The starting design was a 93-residue minibinder that laid its second helix across the strands and neighbouring loops of a bacterial YdhG-like domain-containing protein. Every structure and binding outcome described here was computed, and none was measured.

Target sequence: MPESDAAIAGRIHELVAEHAPQLTPKTWYSQPAYANKEGKVILFVESAAKFKTRYCTLGFSEDAALDDGEIWPTSFAVISVTAAVEKKIADLIVRAAG

Starting binder sequence: SYADLIRLEKDEDGNPVVVITVRPEDGVSKAELAEIGKRVLEEMIERAREEAAAGTLNSDSMRRALRDLLRFMFHKNIEMDGDELMEELFRIL

Structure prediction before any mutation:
């Protein structure tokens, strides 16, 4: 069973605060988002419930520092935030925040 | 006019679709795109109201069209003051 949107978003919020405290939480189109000092949104969490999807989405904007050669992912499906998933998300957050 | 770069249309089955034809060479600013995106969101709300009243609203199709618009806006960091409009649309869907 997938975790709720609130549980996933809450855990991601904690991970951002811990691993990229320079990012500022904000609302972006009624979704949790995190912006850099320049006000550019770097990542956001898209609700599974609001959009009737099978998963929450952890998405990264064009301003996220995830470049890795000629191809890199910018959107991730999140079913739950287990310990292994937390490590993956934390790494993404640190890299995206630059 | 930049108004045509993002449009709310209907597919073959009458379901809403957002069509985005923005290219880098168009020279359109983020502020202009935000203005267009807001107009499209307002149009989505009006269409959703009309279709809900008529009993013809396909909420899933409208959610997908909305998701396409927001993904484009998010990816390009195009911010608009749309939180209340988003909440209104979700109340209908």
């Amino acid at each position: 069973m997938p975790e709720s949107d609130a549980a996933i978003a809450g855990r991601i919020h904690e991970l951002v605060a811990e691993h990229a405290p320079q990012l500022t939480p904000k609302t972006w189109y009624s979704q949790p988002a995190y912006a850099n000092k320049e006000g550019k949104v770097i990542l956001f969490v898209e609700s599974a419930a609001k959009f009737k999807t099978r998963y929450c989405t952890l998405g990264f904007s064009e301003d996220a520092a995830l470049d890795d050669g000629e191809i890199w992912p910018t959107s991730f499906a999140v079913i739950s935030v287990t310990a292994a998933v937390e490590k993956k998300i934390a790494d993404l957050i640190v890299r995206a925040a630059g | 006019s930049y108004a045509d770069l993002i449009r709310l249309e209907k597919d073959e089955d009458g379901n809403p679709v957002v069509v985005i034809t923005v290219r880098p060479e168009d020279g359109v600013s983020k502020a202009e795109l935000a203005e267009i995106g807001k107009r499209v969101l307002e149009e989505m709300i009006e269409r959703a109201r009309e279709e809900a009243a008529a009993g013809t609203l396909n909420s899933d199709s409208m959610r997908r069209a909305l998701r396409d618009l927001l993904r484009f806006m998010f990816h390009k960091n195009i911010e608009m003051d749309g939180d209340e409009l988003m909440e209104e649309l979700f109340r209908i869907l």

Along that helix, Leu66 and Leu70 met target Phe51, Arg67 and Arg71 both paired with target Glu46, and Phe74 lay against target Trp28 and Phe44. In the following loop, Asn77 hydrogen-bonded to target Val41, Ser61 and Asp63, while the third helix reached target Tyr29 and Ser30. Each variant was made from the best design so far, called the template, and compared with it.

Carrying R71T and F74M, the binder was predicted to bind more strongly than the starting design. In helix 2, Thr71 gave up the arginine's links to target Glu46 and Thr57. Met74 kept target Trp28 and Phe44, exchanging the phenylalanine's other neighbours for Tyr29 and Gln31. A flexible thioether may suit this aromatic patch, although neither substitution was tested alone. Both entered the template.

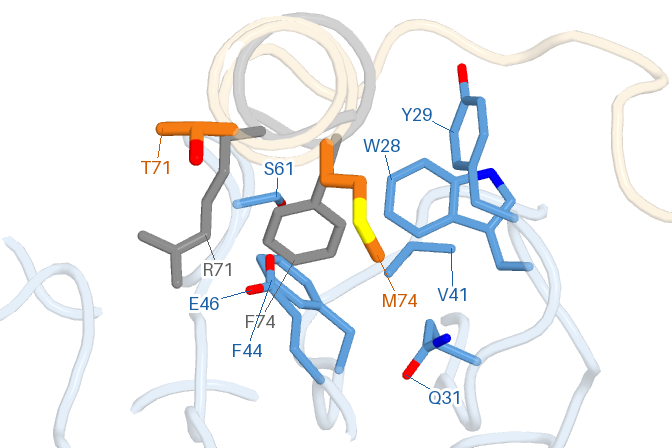
F74M and R71T near target Trp28, Phe44 and Glu46, with old side chains gray, new ones orange and target residues blue. Only one of the repeated predictions is pictured each time, with dashes for its possible hydrogen bonds; some don't hold up in repeat predictions, and the text doesn't count them.

The variant with M73W, M74L, D83Y and E87L was weighed against the template, and its predicted binding was worse. Trp73 lost hold of target Tyr29, and Leu74 of Tyr29 and Gln31. In helix 3, removing both carboxylates cost hydrogen bonds to target Tyr29 and Ser30 and a salt bridge to Lys50.

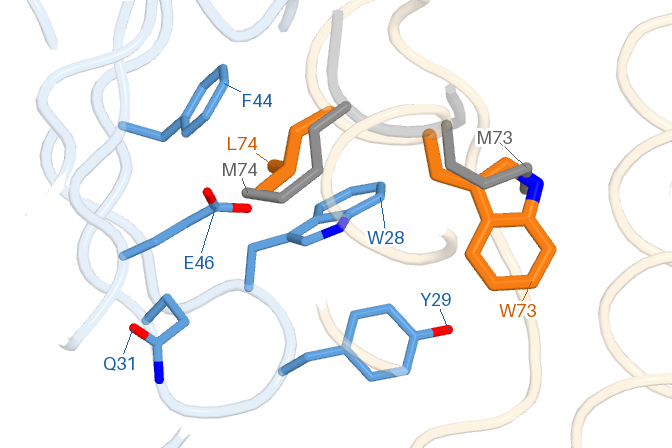
M74L and M73W beside target Trp28, Tyr29 and Phe44.

K30N, K76R, D83Y and F90V in the binder gave a far poorer predicted partner than the template. Arg76 preserved a salt bridge to target Glu62, but Asn30 in helix 1 could not. Tyr83 forfeited the aspartate's hydrogen bonds, and Val90 no longer reached target Lys50 and Phe51, so the losses were widely spread.

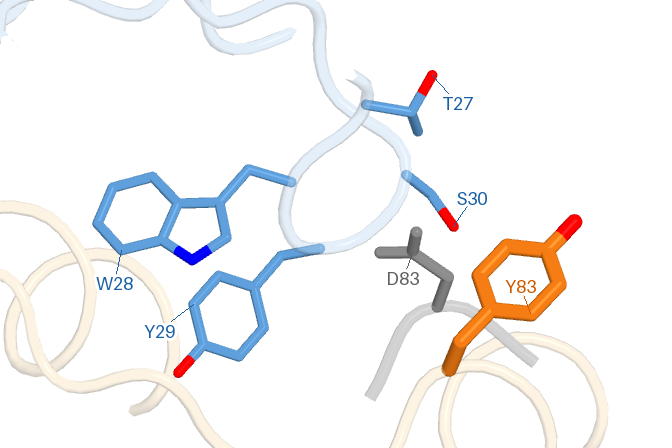
D83Y beside target Tyr29 and Ser30.

Following H75Q, the target was expected to be bound about as well as by the template, which was retained. Near the end of helix 2, glutamine kept the histidine's contact with target Phe44 and its main-chain bond to Glu62. It hydrogen-bonded to the backbone of target Thr74 instead of Phe60, apparently an even exchange.

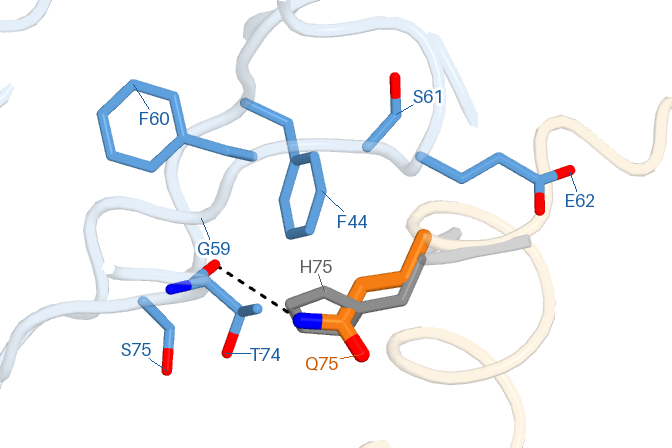
H75Q among target Phe44, Phe60, Glu62 and Thr74.

Modelled engagement of the target by the A34G variant persisted essentially unchanged. Neither alanine nor glycine made a lasting target contact from this helix 1 position, and the substitution was not kept.

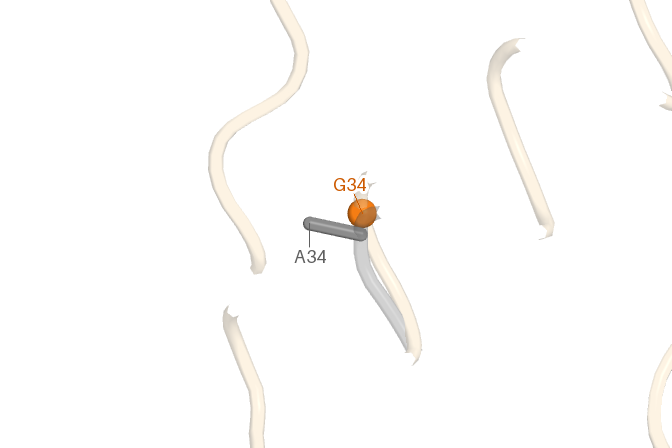
A34G, with no target residue near enough to draw.

With K30Y, the binder was predicted to be weaker than the template. Lys30 had formed a salt bridge with target Glu62, whereas the uncharged tyrosine only grazed it. The lost charge pairing was a plausible cause.

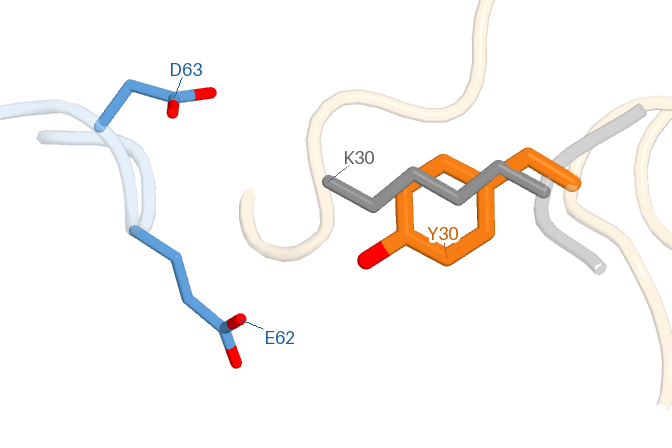
K30Y near target Glu62 and Asp63.

The H75N variant was compared with the template, and its computed binding was worse. The main-chain bond to target Glu62 survived, but the contacts with target Phe44, Thr74 and Phe60 disappeared. Asparagine, a methylene shorter than glutamine, probably lacked the reach that histidine and glutamine shared.

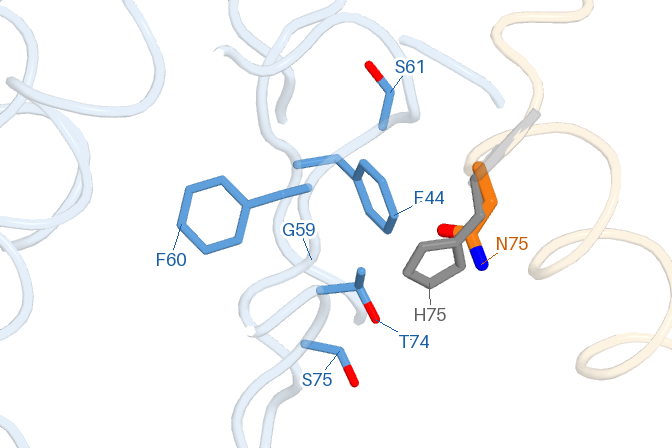
H75N among target Phe44, Phe60 and Thr74.

M74L alone made a far poorer predicted binder than the template. Leucine still touched target Trp28, Tyr29 and Phe44, but traded Gln31 for Glu46. Nearby, binder Asn77 and Glu79 lost hydrogen bonds to target Ser61 and Trp28, respectively. Since both side chains are hydrophobic, the difference was probably one of shape, with branched leucine unable to settle where methionine had.

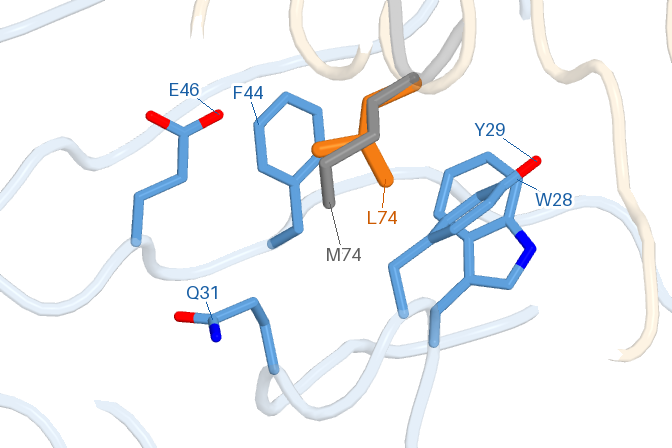
M74L among target Trp28, Tyr29, Gln31, Phe44 and Glu46.

After D83Y, the target was expected to be bound less well than by the template. Asp83 had hydrogen-bonded to the backbone of target Tyr29 and Ser30, a role well suited to a compact carboxylate. Tyrosine instead rested against target Thr27, and binder Lys30 also lost its salt bridge.

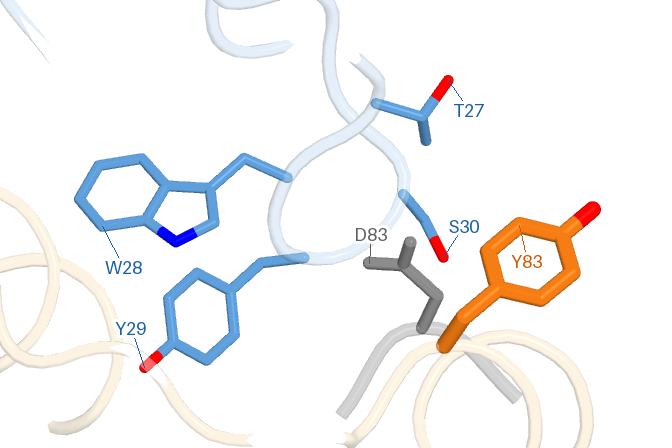
D83Y alongside target Thr27, Tyr29 and Ser30.

Predicted engagement by the variant with K30R and D83H waned. Arg30 paired with target Asp63 in place of Glu62, but came close to the positive charge of target Lys40. His83 bonded to target Ser30 without reproducing the aspartate's hold on the Tyr29 backbone. Either change could have contributed.

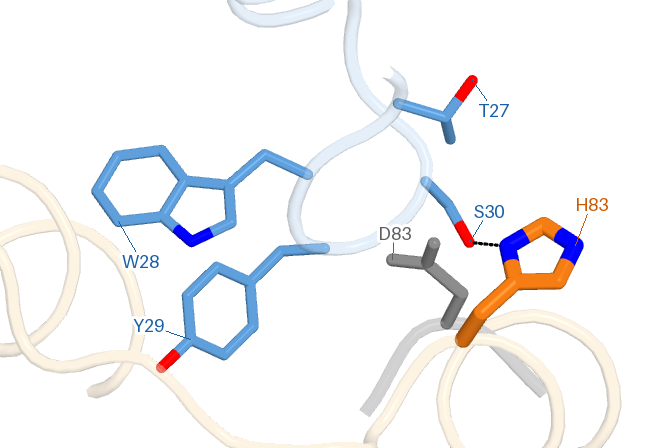
D83H beside target Tyr29 and Ser30.

Carrying R67F, M74L, M80A and M86Q, the binder was modelled as weaker than the template. Phe67 stayed against target Phe51 and Thr53 but could supply neither the salt bridge to Glu46 nor the hydrogen bond to Thr57. Ala80 and Gln86 both still met target Tyr29, whereas Leu74, already unfavorable alone, lost it.

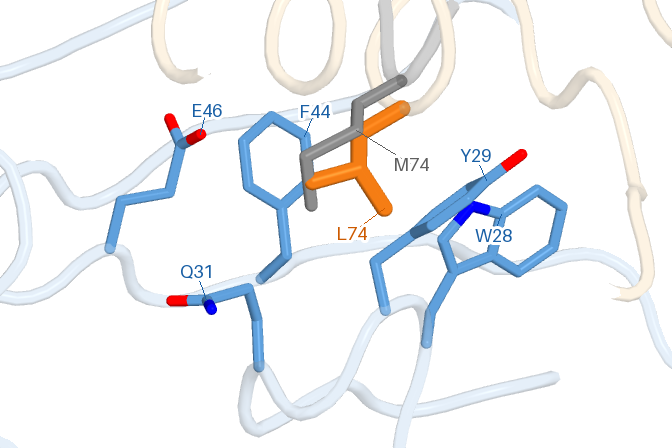
M74L near target Trp28, Tyr29, Phe44 and Glu46.

The L70V variant was set against the template, and its predicted binding was better. Valine touched the same target rings from helix 2, Tyr29 and Phe51. Elsewhere, binder Asp60 gained a salt bridge to target Lys52 and binder Arg63 settled against target Lys50, although binder Glu87 lost its pairing with that lysine. The smaller side chain may have let the helix seat more comfortably. Val70 joined the template.

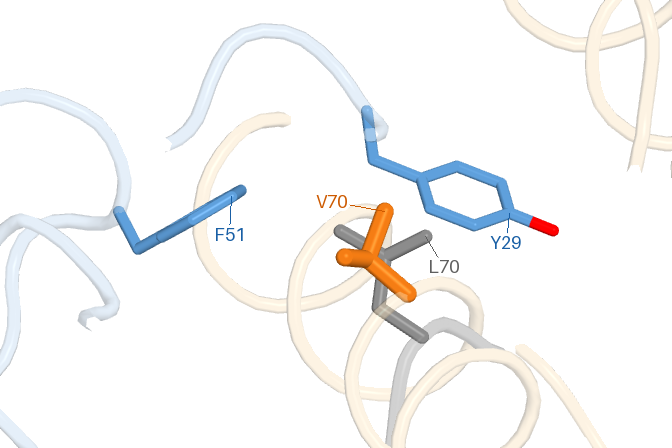
L70V with target Tyr29 and Phe51.

E79G in the binder left predicted binding on a par with the new template, and was not adopted. This loop glutamate had paired with target Lys26 and hydrogen-bonded to Trp28, while glycine merely brushed Trp28 and Tyr29. Those polar interactions seemed to add little, as often happens where water competes for them.

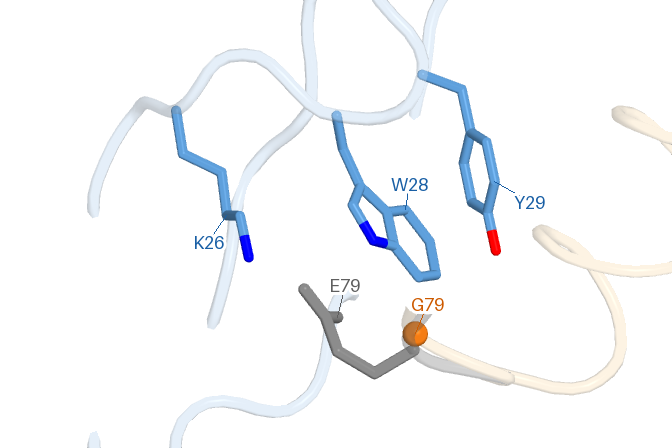
E79G near target Lys26, Trp28 and Tyr29.

Following K30I, R64E, M74L and N77H, the target was expected to be bound far more weakly. Binder position 30 had no lasting contact before or after, but Glu64 lost the arginine's hold on target Lys52. His77 kept hydrogen bonds to target Val41 and Asp63 while losing Ser61. Leu74 retained the methionine's aromatic neighbours, though its earlier result suggested that it shared the blame.

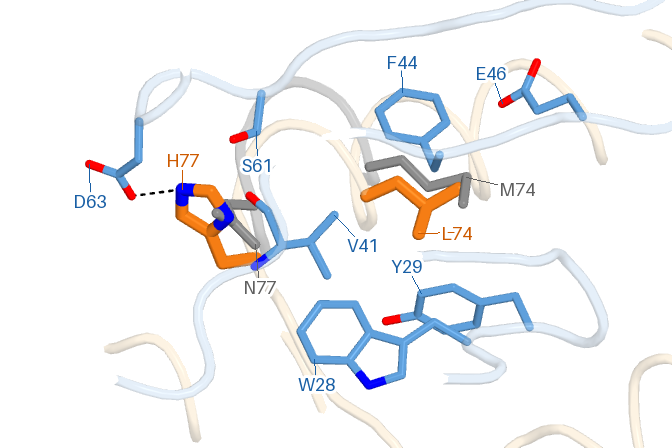
N77H and M74L among target Trp28, Val41, Phe44, Ser61 and Asp63.

Computed engagement by the variant with E79M and E87H declined. Met79 lay against target Trp28 without the glutamate's polar links, His87 scarcely reached target Ser30, and binder Asn77 parted from target Ser61. Because glycine had been tolerated at position 79, loss of that carboxylate alone was an unlikely explanation.

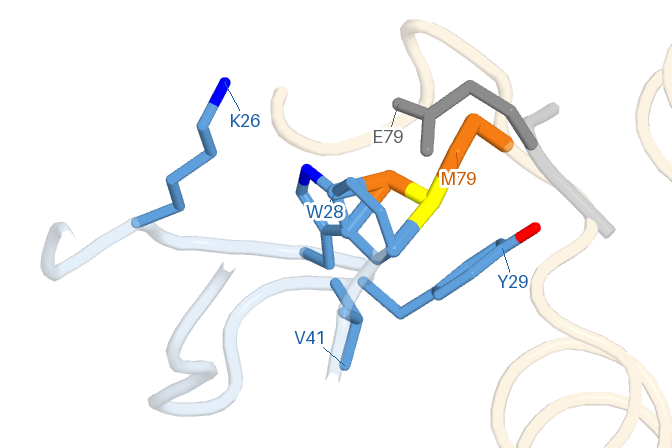
E79M near target Lys26 and Trp28.

Bearing N77F and D83F, the binder was predicted to be far weaker than the template. Both original residues had hydrogen-bonded to the target backbone, Asn77 at target Val41 and Asp83 at target Tyr29, which phenyl rings cannot do. The variant could not be placed reliably, so its new contacts were unknown.

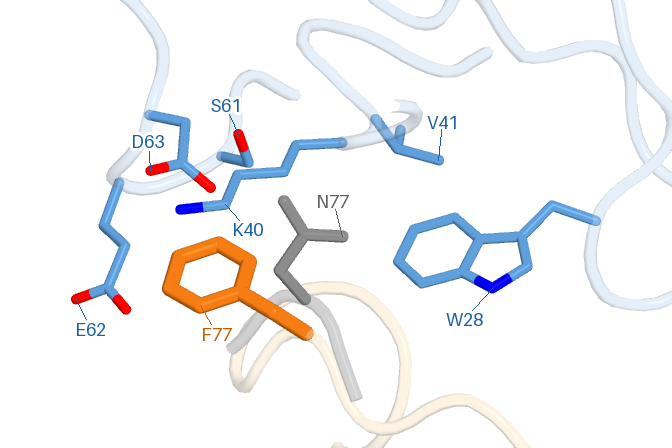
N77F with target Val41, Ser61 and Asp63.

The variant with R63D, R67M, V70G and N77M was assessed against the template, and its modelled binding was far worse. The substitutions removed side chains that had surrounded target Phe51, paired with Glu46 and bonded to Val41, Ser61 and Asp63. Glycine may also have loosened helix 2, but no trustworthy arrangement of the complex emerged to show what mattered.

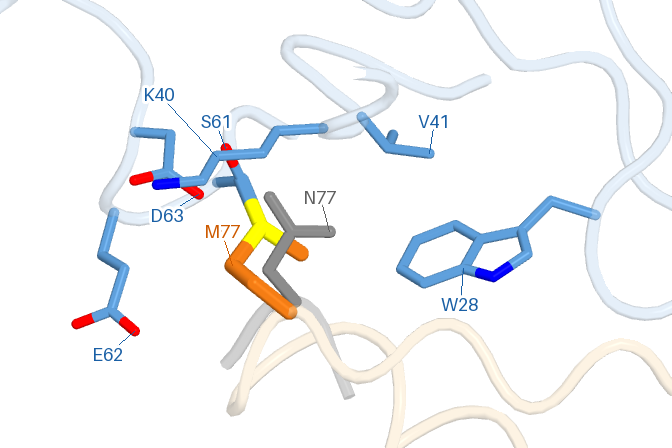
N77M with target Val41, Ser61 and Asp63.

S29T, R67K, H75Q and E79D together gave a better predicted binder than the template, and all were carried forward. Lys67 preserved the arginine's links to target Glu46, Phe51, Thr53 and Thr57, and now also lay against Glu46. Gln75 again bonded to the backbone of target Thr74. Asp79 kept only its contact with target Trp28, without the hydrogen bond, and Thr29, in a binder loop, made no steady contact. These changes did not clearly explain the gain or single out one substitution.

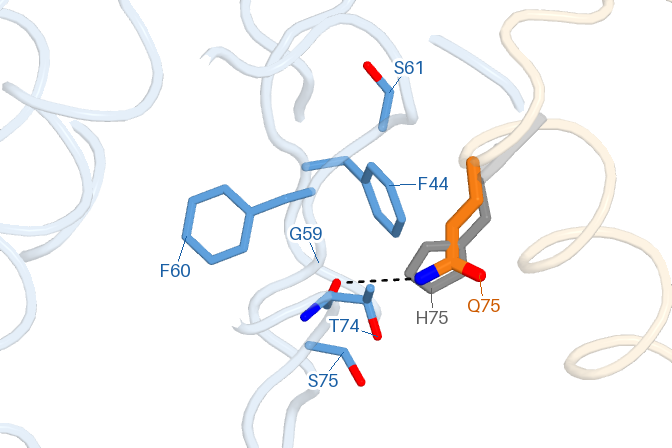
H75Q beside target Phe44, Phe60 and Thr74.

Following R64Q, V70A, M80D and D83E, the target was expected to be bound less well than by this template. Gln64 maintained the contacts with target Lys52, and Glu83 gained a bond to the backbone of target Ser30. However, Ala70 no longer reached target Tyr29, and Asp80 lost a main-chain bond to that residue while placing a charge beside it. A looser hold on Tyr29 may have outweighed the new bond.

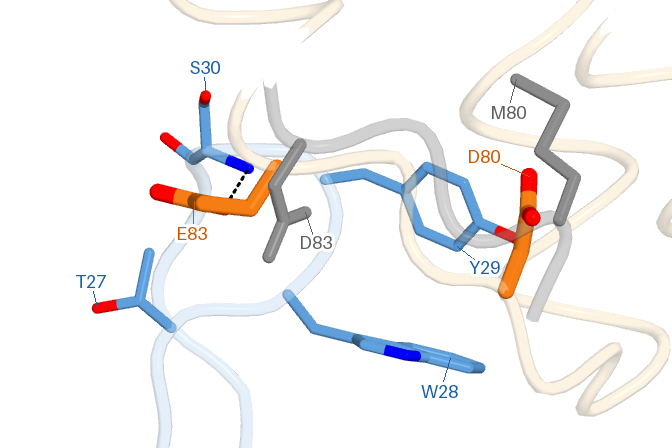
D83E and M80D near target Trp28, Tyr29 and Ser30.

The best design overall therefore combined S29T, R67K, L70V, R71T, F74M, H75Q and E79D. Its interface was modelled with confidence, and its predicted binding was far better than that of the starting design.

Final binder sequence: SYADLIRLEKDEDGNPVVVITVRPEDGVTKAELAEIGKRVLEEMIERAREEAAAGTLNSDSMRRALKDLVTFMMQKNIDMDGDELMEELFRIL

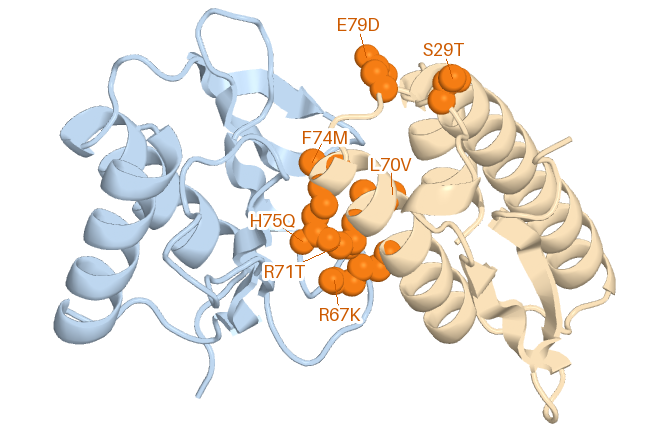
The whole final complex, with the target pale blue, the binder pale orange and side chains that differ from the start as orange spheres.

The predictions favored a helix whose hydrophobic side chains were closely matched to the target's aromatic rings. Methionine suited binder position 74, against target Trp28, Tyr29 and Phe44, and every variant with leucine there fared worse. At binder position 70, against target Tyr29 and Phe51, valine was preferred to leucine, while alanine and glycine appeared only in unfavorable combinations. Binder Arg63, Leu66 and Phe90 completed the cover of target Phe51.

Around this core, the predictions favored polar groups of suitable reach and charge. On the binder, these were lysine or arginine at 67 for target Glu46, with threonine nearby at 71, lysine at 30 for target Glu62, and histidine or glutamine, rather than asparagine, at 75. Binder Asn77 seemed worth preserving for its hydrogen bonds, although it was only ever replaced alongside other residues, whereas position 79 could spare its salt bridge. Aromatic replacements for the binder's polar residues at 30, 67, 77 and 83 consistently accompanied weaker predicted binding and were best avoided.